Engineer: A tryptophan sits in a loop at this site, with arginines around it and a partly hydrophobic set of strands alongside. The protein is YbeD, a proposed lipoate regulatory protein from Sandaracinus amylolyticus, and the binder is a nanobody.

The target sequence is MIRAGARYDHLMSNARPTLTYPLEWEYRVIGADEADLRSAIVTVMGSRAHSVAEPRRSREGRWISLHVVLIVHTEQERDDLHRELVAHPAVRLVM

The starting nanobody is QVQLVESGGGLVQAGDSLRLSCAASGRTSEILSMGWFRQAPGKERERVASIIVPFGETDYADSVKGRFTISRDNAKRTLYLQMNTLKPEDTAVYYCAAAPDSDWTYWGQGTQVTVSS

Structure prediction before any mutation:
């Protein structure tokens, strides 16, 4: 299984290599409320198996970060999930 | 509403180090991420490094991992890029960027870095 992080940073040139799917991908999802973020992730992921790491809280507690890892089967699926996460009202930032 | 000003670019030799600075001013309290991007002639702009401000979590392009370090001085509201072991392929205009959400909304004017062989 190819980890997503290695894919993102492979290119030095004008051309990006085509990733081989399926592969493991990670989203870092930030928002103000943990329960709302978890609900957003469940909604966007649907029936897809995924894992969510222990939440991280900002120093003053204002922000929550959740790391979501799953196997994506195509570039379209990867991009669709990113777009759906970004669009969700509970989600402030996806990296 | 947010102004970003880069400095520290220049002409250096391969193997040299250079430190870029980005001073942020204005309504910066809403900024959640900051980053460095670069664009070489005839190429598309690419992300070099980024930081999620409240968490300090960083991410780097593979081409610069182990050589470049992004950091931020909270008191000065200044973003840095320490560039070590520079290569000719690092030659580009480097841009500071800031984002209140997933969109990179604010951009500096850029600073030229030229690495001669």

Analyst: The structures and the effects on binding are all predictions, and they may be mistaken. Numbering runs sequentially along each chain, without an antibody scheme. Each mutant is compared with the working design, the best so far.

Engineer: What does D101N in the binder's CDR3 do? The aspartate only grazes the target's R92 and L93.

Analyst: It is expected to help, and it enters the working design. N101 packs against R92, and the pose adjusts so that the binder's L32 reaches L93, though other contacts lapse. Why removing an acid beside an arginine is favorable is unclear from the contacts.

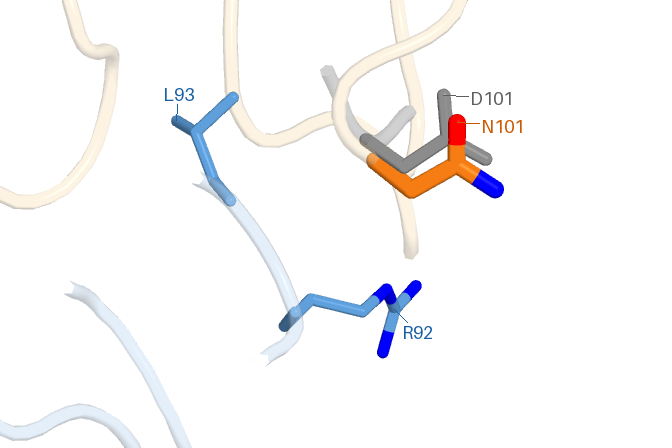
D101N beside the target's R92 and L93, with the old side chain gray, the new one orange and target residues blue. The close-ups each come from a single predicted structure, whose polar contacts are dashed; some don't hold up in repeat predictions, and the text doesn't count them.

Engineer: And F55D in CDR2? The phenylalanine lies against the target's I30, R56 to S58, and W63 to S65.

Analyst: That is expected to hurt badly, leaving no reliable pose. Despite the nearby arginines, a small charged group probably cannot replace a ring that covers so much surface.

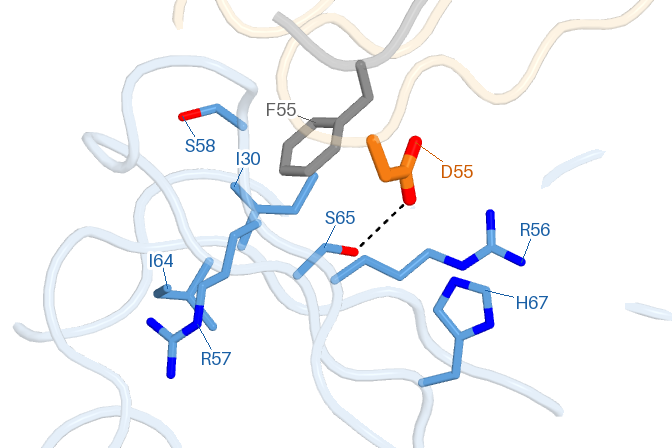
F55D with the target's I30, R56 to S58, I64 and S65.

Engineer: How about S33T in CDR1, where the serine just brushes the target's L93?

Analyst: Predicted binding is essentially unchanged, so serine stays. The pose moves, but threonine makes no closer contact with L93, and its extra methyl seems to add little.

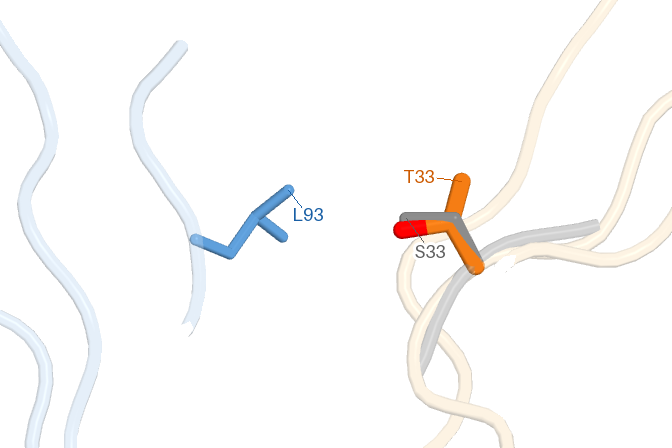
S33T next to the target's L93.

Engineer: F55Y adds a hydroxyl to the ring lying between the target's I30, R56 and W63. What follows?

Analyst: The substitution is expected to hurt. Y55 hydrogen-bonds to the backbone of the target's R56 and S65 but stops packing on I30, W63 and I64. Satisfying the hydroxyl may draw the ring away from its nonpolar partners.

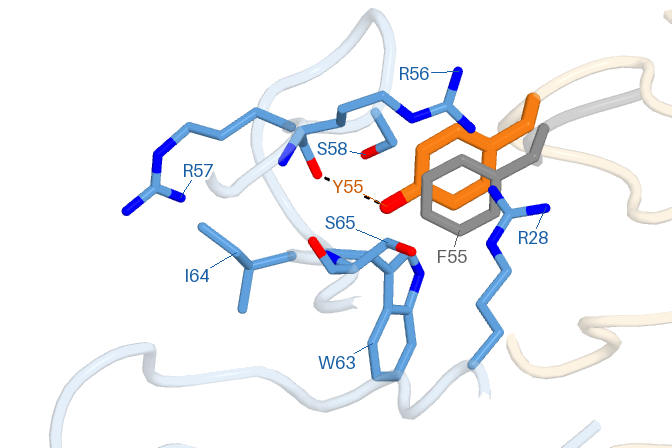
F55Y among the target's R56 to S58 and W63 to S65.

Engineer: Take L32F with S102F. In CDR1, L32 rests on the target's W63, R92 and L93. In CDR3, S102 touches the target's V86 and hydrogen-bonds to the V94 backbone.

Analyst: Together they are expected to hurt severely. The nanobody docks differently, with F32 on the target's I30, W63 and L93, and F102 in much of the patch F55 had occupied. That suggests the original arrangement cannot hold both rings.

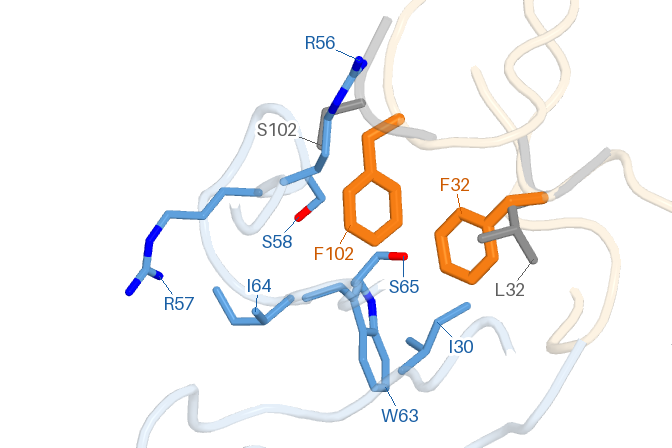
S102F and L32F near the target's I30, R56 and W63, with the old binder laid onto the new pose.

Engineer: Suppose L32F comes with P100N in CDR3. The leucine has the same partners, and the proline's backbone hydrogen-bonds to the target's R92.

Analyst: This pair is expected to hurt. F32 adds the target's I30 and N100 bonds further to R92, but the binder's N101 and S102 lose their packing on R92 and V86. CDR3 may be seated less well, through either substitution.

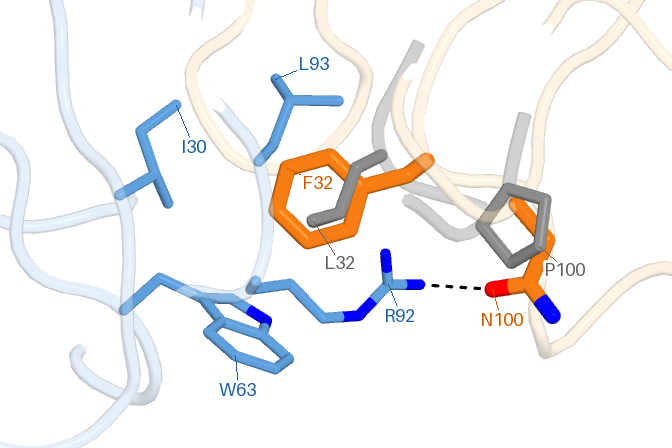
L32F and P100N with the target's I30, W63, R92 and L93.

Engineer: What about S29R with S33A, both in CDR1? The serines lightly touch the target's R62 and L93, respectively.

Analyst: They are expected to help, and both join N101 in the working design. R29 still only grazes R62, whereas A33 packs on L93. In CDR2, I52 regains L93, E57 regains a hydrogen bond to the target's H67, and the T58 backbone bonds to the target's R28, although N101 eases off R92. A small nonpolar group plausibly suits the leucine, but this mutant cannot apportion the credit.

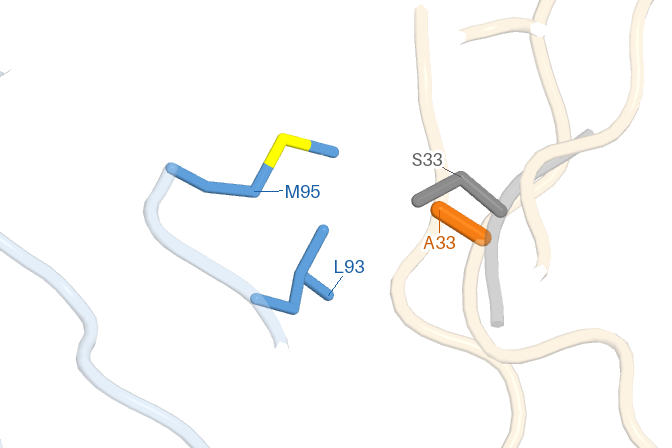
S33A beside the target's L93 and M95.

Engineer: Consider F55Q plus P100Q. F55 fills its patch by the target's W63 and now has a backbone hydrogen bond to R56, while the P100 backbone holds the target's R92.

Analyst: Expect them to hurt greatly, as no dependable pose emerges. Losing the ring is a likely cause, given F55D, but losing proline's rigidity could contribute.

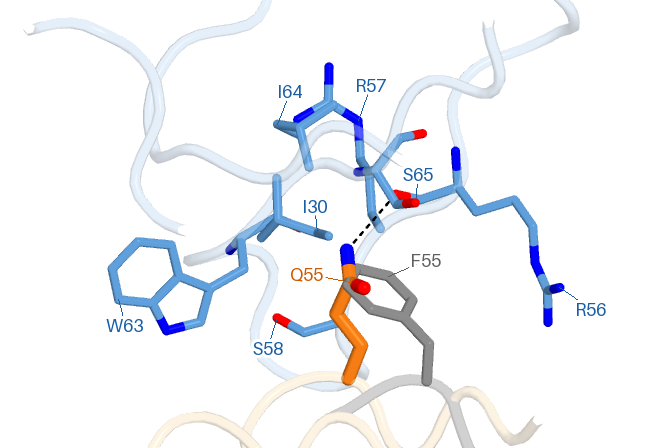
F55Q with the target's I30, R56 to S58 and W63 to S65.

Engineer: What does S102F do alone? The serine packs on the target's V86 and hydrogen-bonds with the backbone at R92 and V94.

Analyst: It is expected to hurt a great deal, with no convincing docked structure. Serine fits close against the target's strand, where a phenyl ring probably lacks room and has no side-chain hydrogen bond to offer.

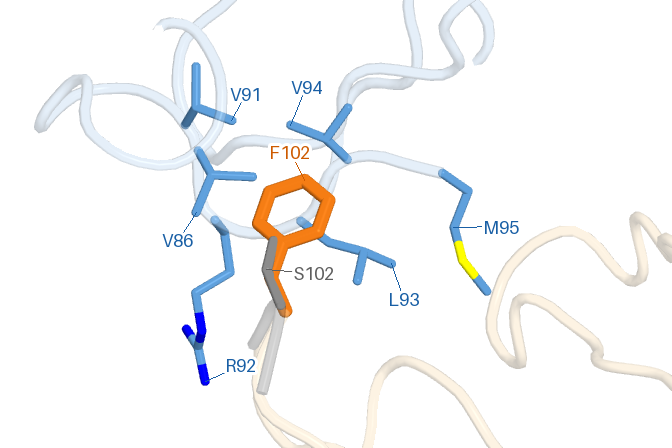
S102F laid onto the earlier design's pose, near the target's V86 and V91 to M95.

Engineer: And E57Q in CDR2? The glutamate packs and forms a salt bridge with the target's R56, and hydrogen-bonds to H67.

Analyst: Neutralizing it is expected to hurt. Q57 gives up those contacts and simply packs on the target's R28, while the binder's T58 loses its bond to that arginine. With the side chains so similar in size, charge is probably what counts.

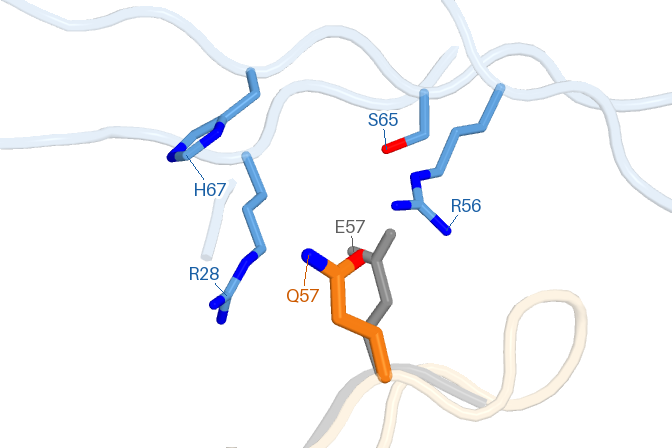
E57Q with the target's R28, R56, S65 and H67.

Engineer: How does E30Y with S102H fare? The binder's E30, in CDR1, forms salt bridges with the target's R62 and R92, and S102 sits against V86 and the strand backbone.

Analyst: The combination is expected to hurt heavily. Y30 scarcely reaches R92, and the binder's W104 leaves the target's M95. H102 does pack and hydrogen-bond around V86, R92 and V94. The lost salt bridges, histidine's bulk, or both could be responsible.

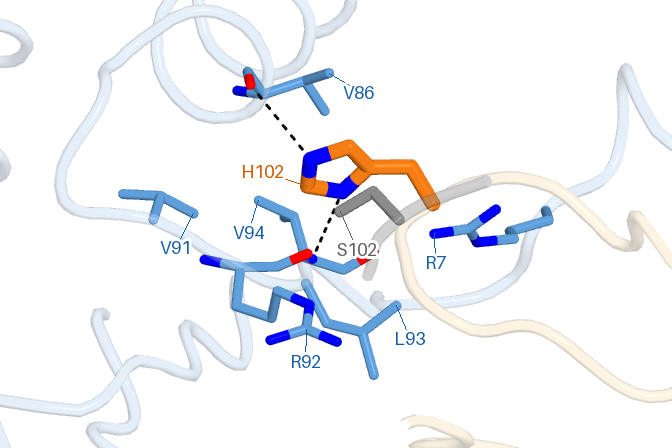
S102H with the target's V86, R92, L93 and V94.

Engineer: What happens with W104Y in CDR3? The tryptophan lies on the target's M95.

Analyst: It is expected to hurt. Y104 instead meets the target's N-terminal I2, R3 and A4, a stretch that also picks up framework contacts, while the binder's E30 loses its salt bridge to R92. These contacts with a possibly flexible tail seem a poor trade for a broad ring on methionine.

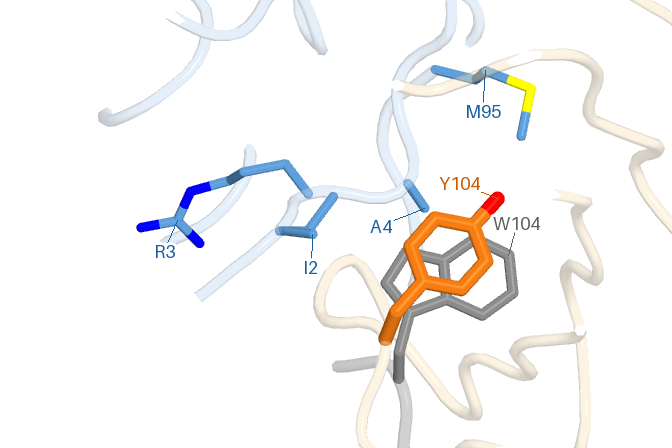
W104Y with the target's I2, R3, A4 and M95.

Engineer: Now L32Y with S102W, replacing the leucine on the target's W63, R92 and L93 and the serine by V86?

Analyst: They are expected to hurt drastically, and no pose can be trusted. Crowding is plausible, especially since phenylalanine at 102 has a similar effect by itself, but the two substitutions cannot be separated here.

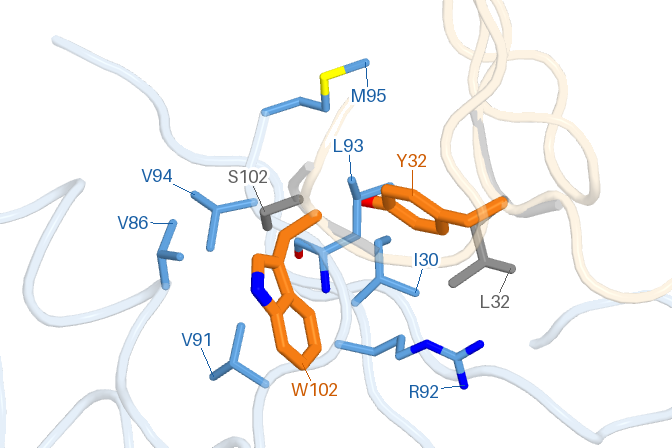
S102W and L32Y laid onto the earlier design's pose, near the target's I30, V86 and R92 to M95.

Engineer: What about L32F alone, at that same junction of the target's W63, R92 and L93?

Analyst: By itself it is expected to hurt substantially. F32 keeps those partners and adds the target's I30, but the binder shifts: E30 loses its salt bridge to R92, I52 leaves L93, and T58 releases R28. The ring may act as a wedge that displaces its neighbors.

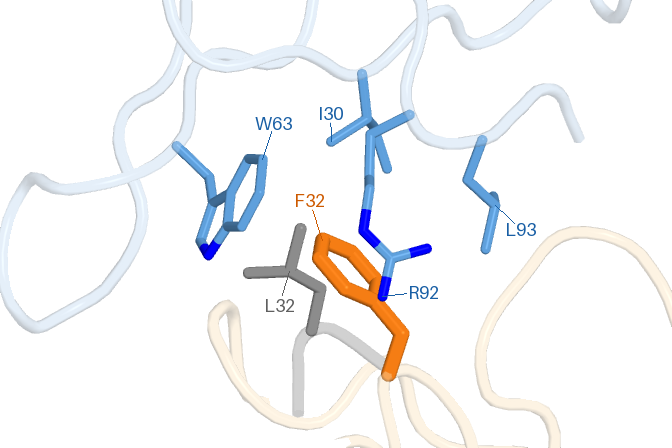
L32F among the target's I30, W63, R92 and L93.

Engineer: And I52F in CDR2? The isoleucine packs on the target's R28, I30, L93 and M95.

Analyst: That is expected to hurt sharply. F52 touches the same residues, but the binder's F55 comes away from the target's I30 and I64, and E57 stops packing on R56. Extra bulk seems to unseat the rest of CDR2.

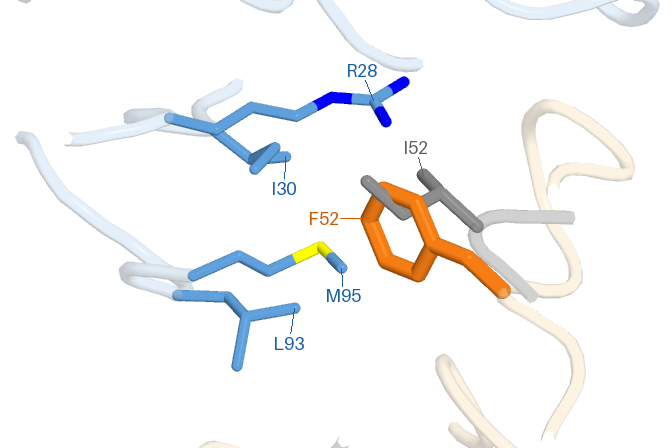
I52F against the target's R28, I30, L93 and M95.

Engineer: Take L32P with F55I. Both old side chains touch the target's W63, with L32 also on R92 and L93, and F55 reaching across to I30 and R56.

Analyst: The pair is expected to hurt. P32 loses R92, while I55 keeps most of its patch but loses the target's I30 and the backbone bond to R56. The binder's E57 and D59 gain contacts as I52 sheds some. These smaller hydrophobic residues probably fill the site less completely.

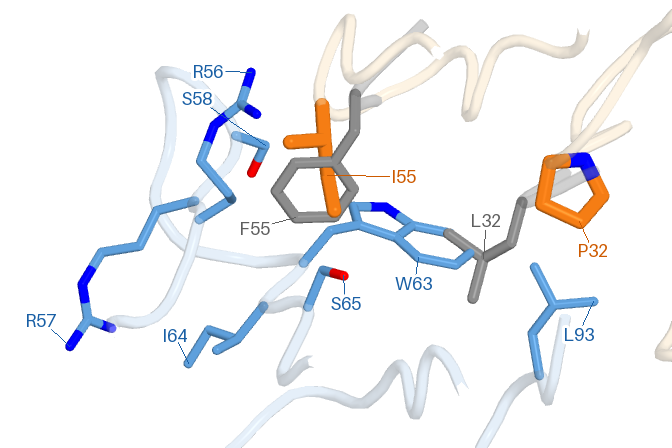
F55I and L32P with the target's R56 to S58, W63 to S65 and L93.

Engineer: What of R29S with D103T? R29 skims the target's R62, and D103 in CDR3 has no lasting target contact.

Analyst: They are expected to make little difference, so the working design stands. S29 also skims R62, T103 stays clear, and the binder's I52 slips off the target's I30. This hints that A33 mattered more than R29 in their joint gain, though D103T clouds the comparison.

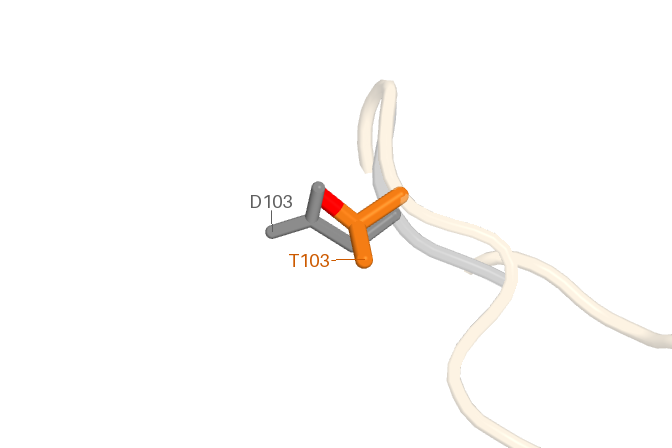
D103T, with no target residue close enough to be drawn.

Engineer: How about L32G with N101S? L32 packs on the target's W63, R92 and L93, while N101 now only grazes R92 and L93.

Analyst: They are expected to hurt considerably. G32 hardly meets W63 or L93, S101 remains peripheral, and the binder's E57 loses its packing on R56 and its bond to H67. The gap left by leucine is the likelier cause, though it is not isolated.

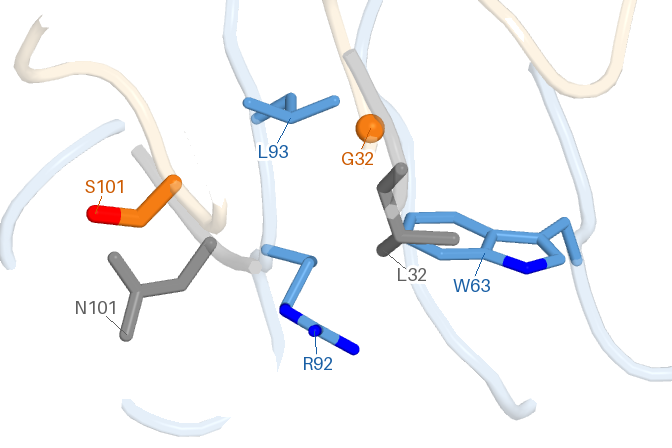
L32G and N101S near the target's W63, R92 and L93.

Engineer: And L32G with S50R? That removes the same leucine from W63, R92 and L93 and replaces a CDR2 serine in faint contact with the target's M95.

Analyst: The mutant is expected to hurt by a wide margin. G32 just brushes L93. R50 packs on M95 and forms a salt bridge with the target's D9, but also approaches the target's positively charged R7. The binder's I52 loses the target's R28 and I30. Lost packing and charge repulsion may both contribute.

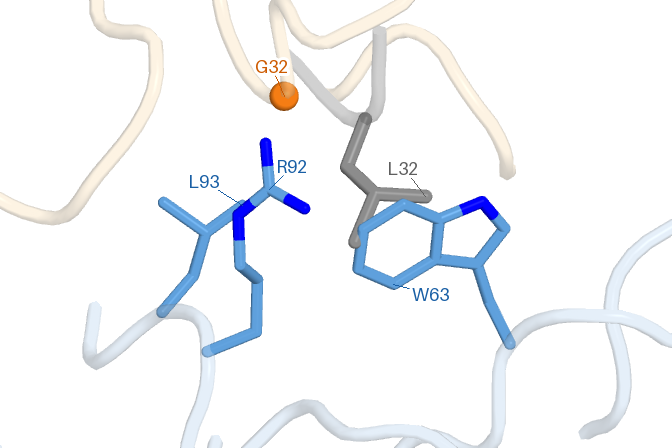
L32G beside the target's W63, R92 and L93.

Engineer: Which design comes out best overall?

Analyst: The one carrying S29R, S33A and D101N. It is predicted to bind far better than the start, with a confidently modelled interface.

Its sequence is QVQLVESGGGLVQAGDSLRLSCAASGRTREILAMGWFRQAPGKERERVASIIVPFGETDYADSVKGRFTISRDNAKRTLYLQMNTLKPEDTAVYYCAAAPNSDWTYWGQGTQVTVSS

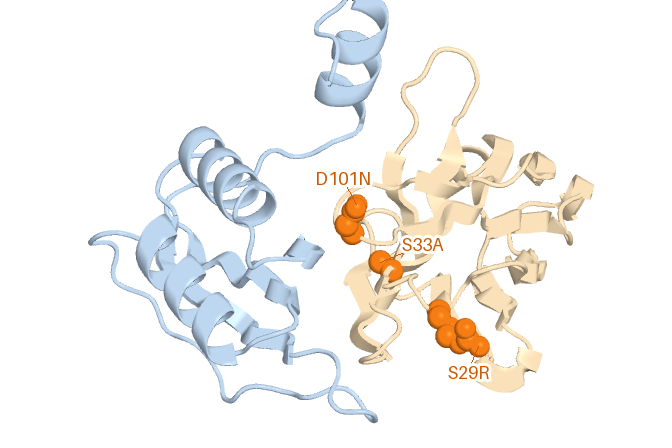
The whole final complex, with the target pale blue, the binder pale orange and side chains that differ from the start as orange spheres.

Engineer: So what does this target want from a binder?

Analyst: The predictions favor a closely fitted hydrophobic center. That means the binder's F55 between the target's I30, R56 and W63, and medium aliphatic side chains at 32 and 52, both reaching the target's L93. The binder's A33 adds to that packing, and W104 covers the target's M95.

Around this center they favor acids facing arginines: the binder's E57 at the target's R56 and, on less direct evidence, E30 at R62 and R92. CDR3 does best with a small serine at 102 bonding to the target's strand, and with asparagine over aspartate at 101. Binder positions 29 and 103 look more tolerant.

They disfavor rings at 32, 52 and 102, polar replacements at 55, a neutral amide at 57, tyrosine at 104, and probably glycine at 32. New contacts at one position often come with losses nearby, so the favored side chain is one that fits while leaving its neighbors in place.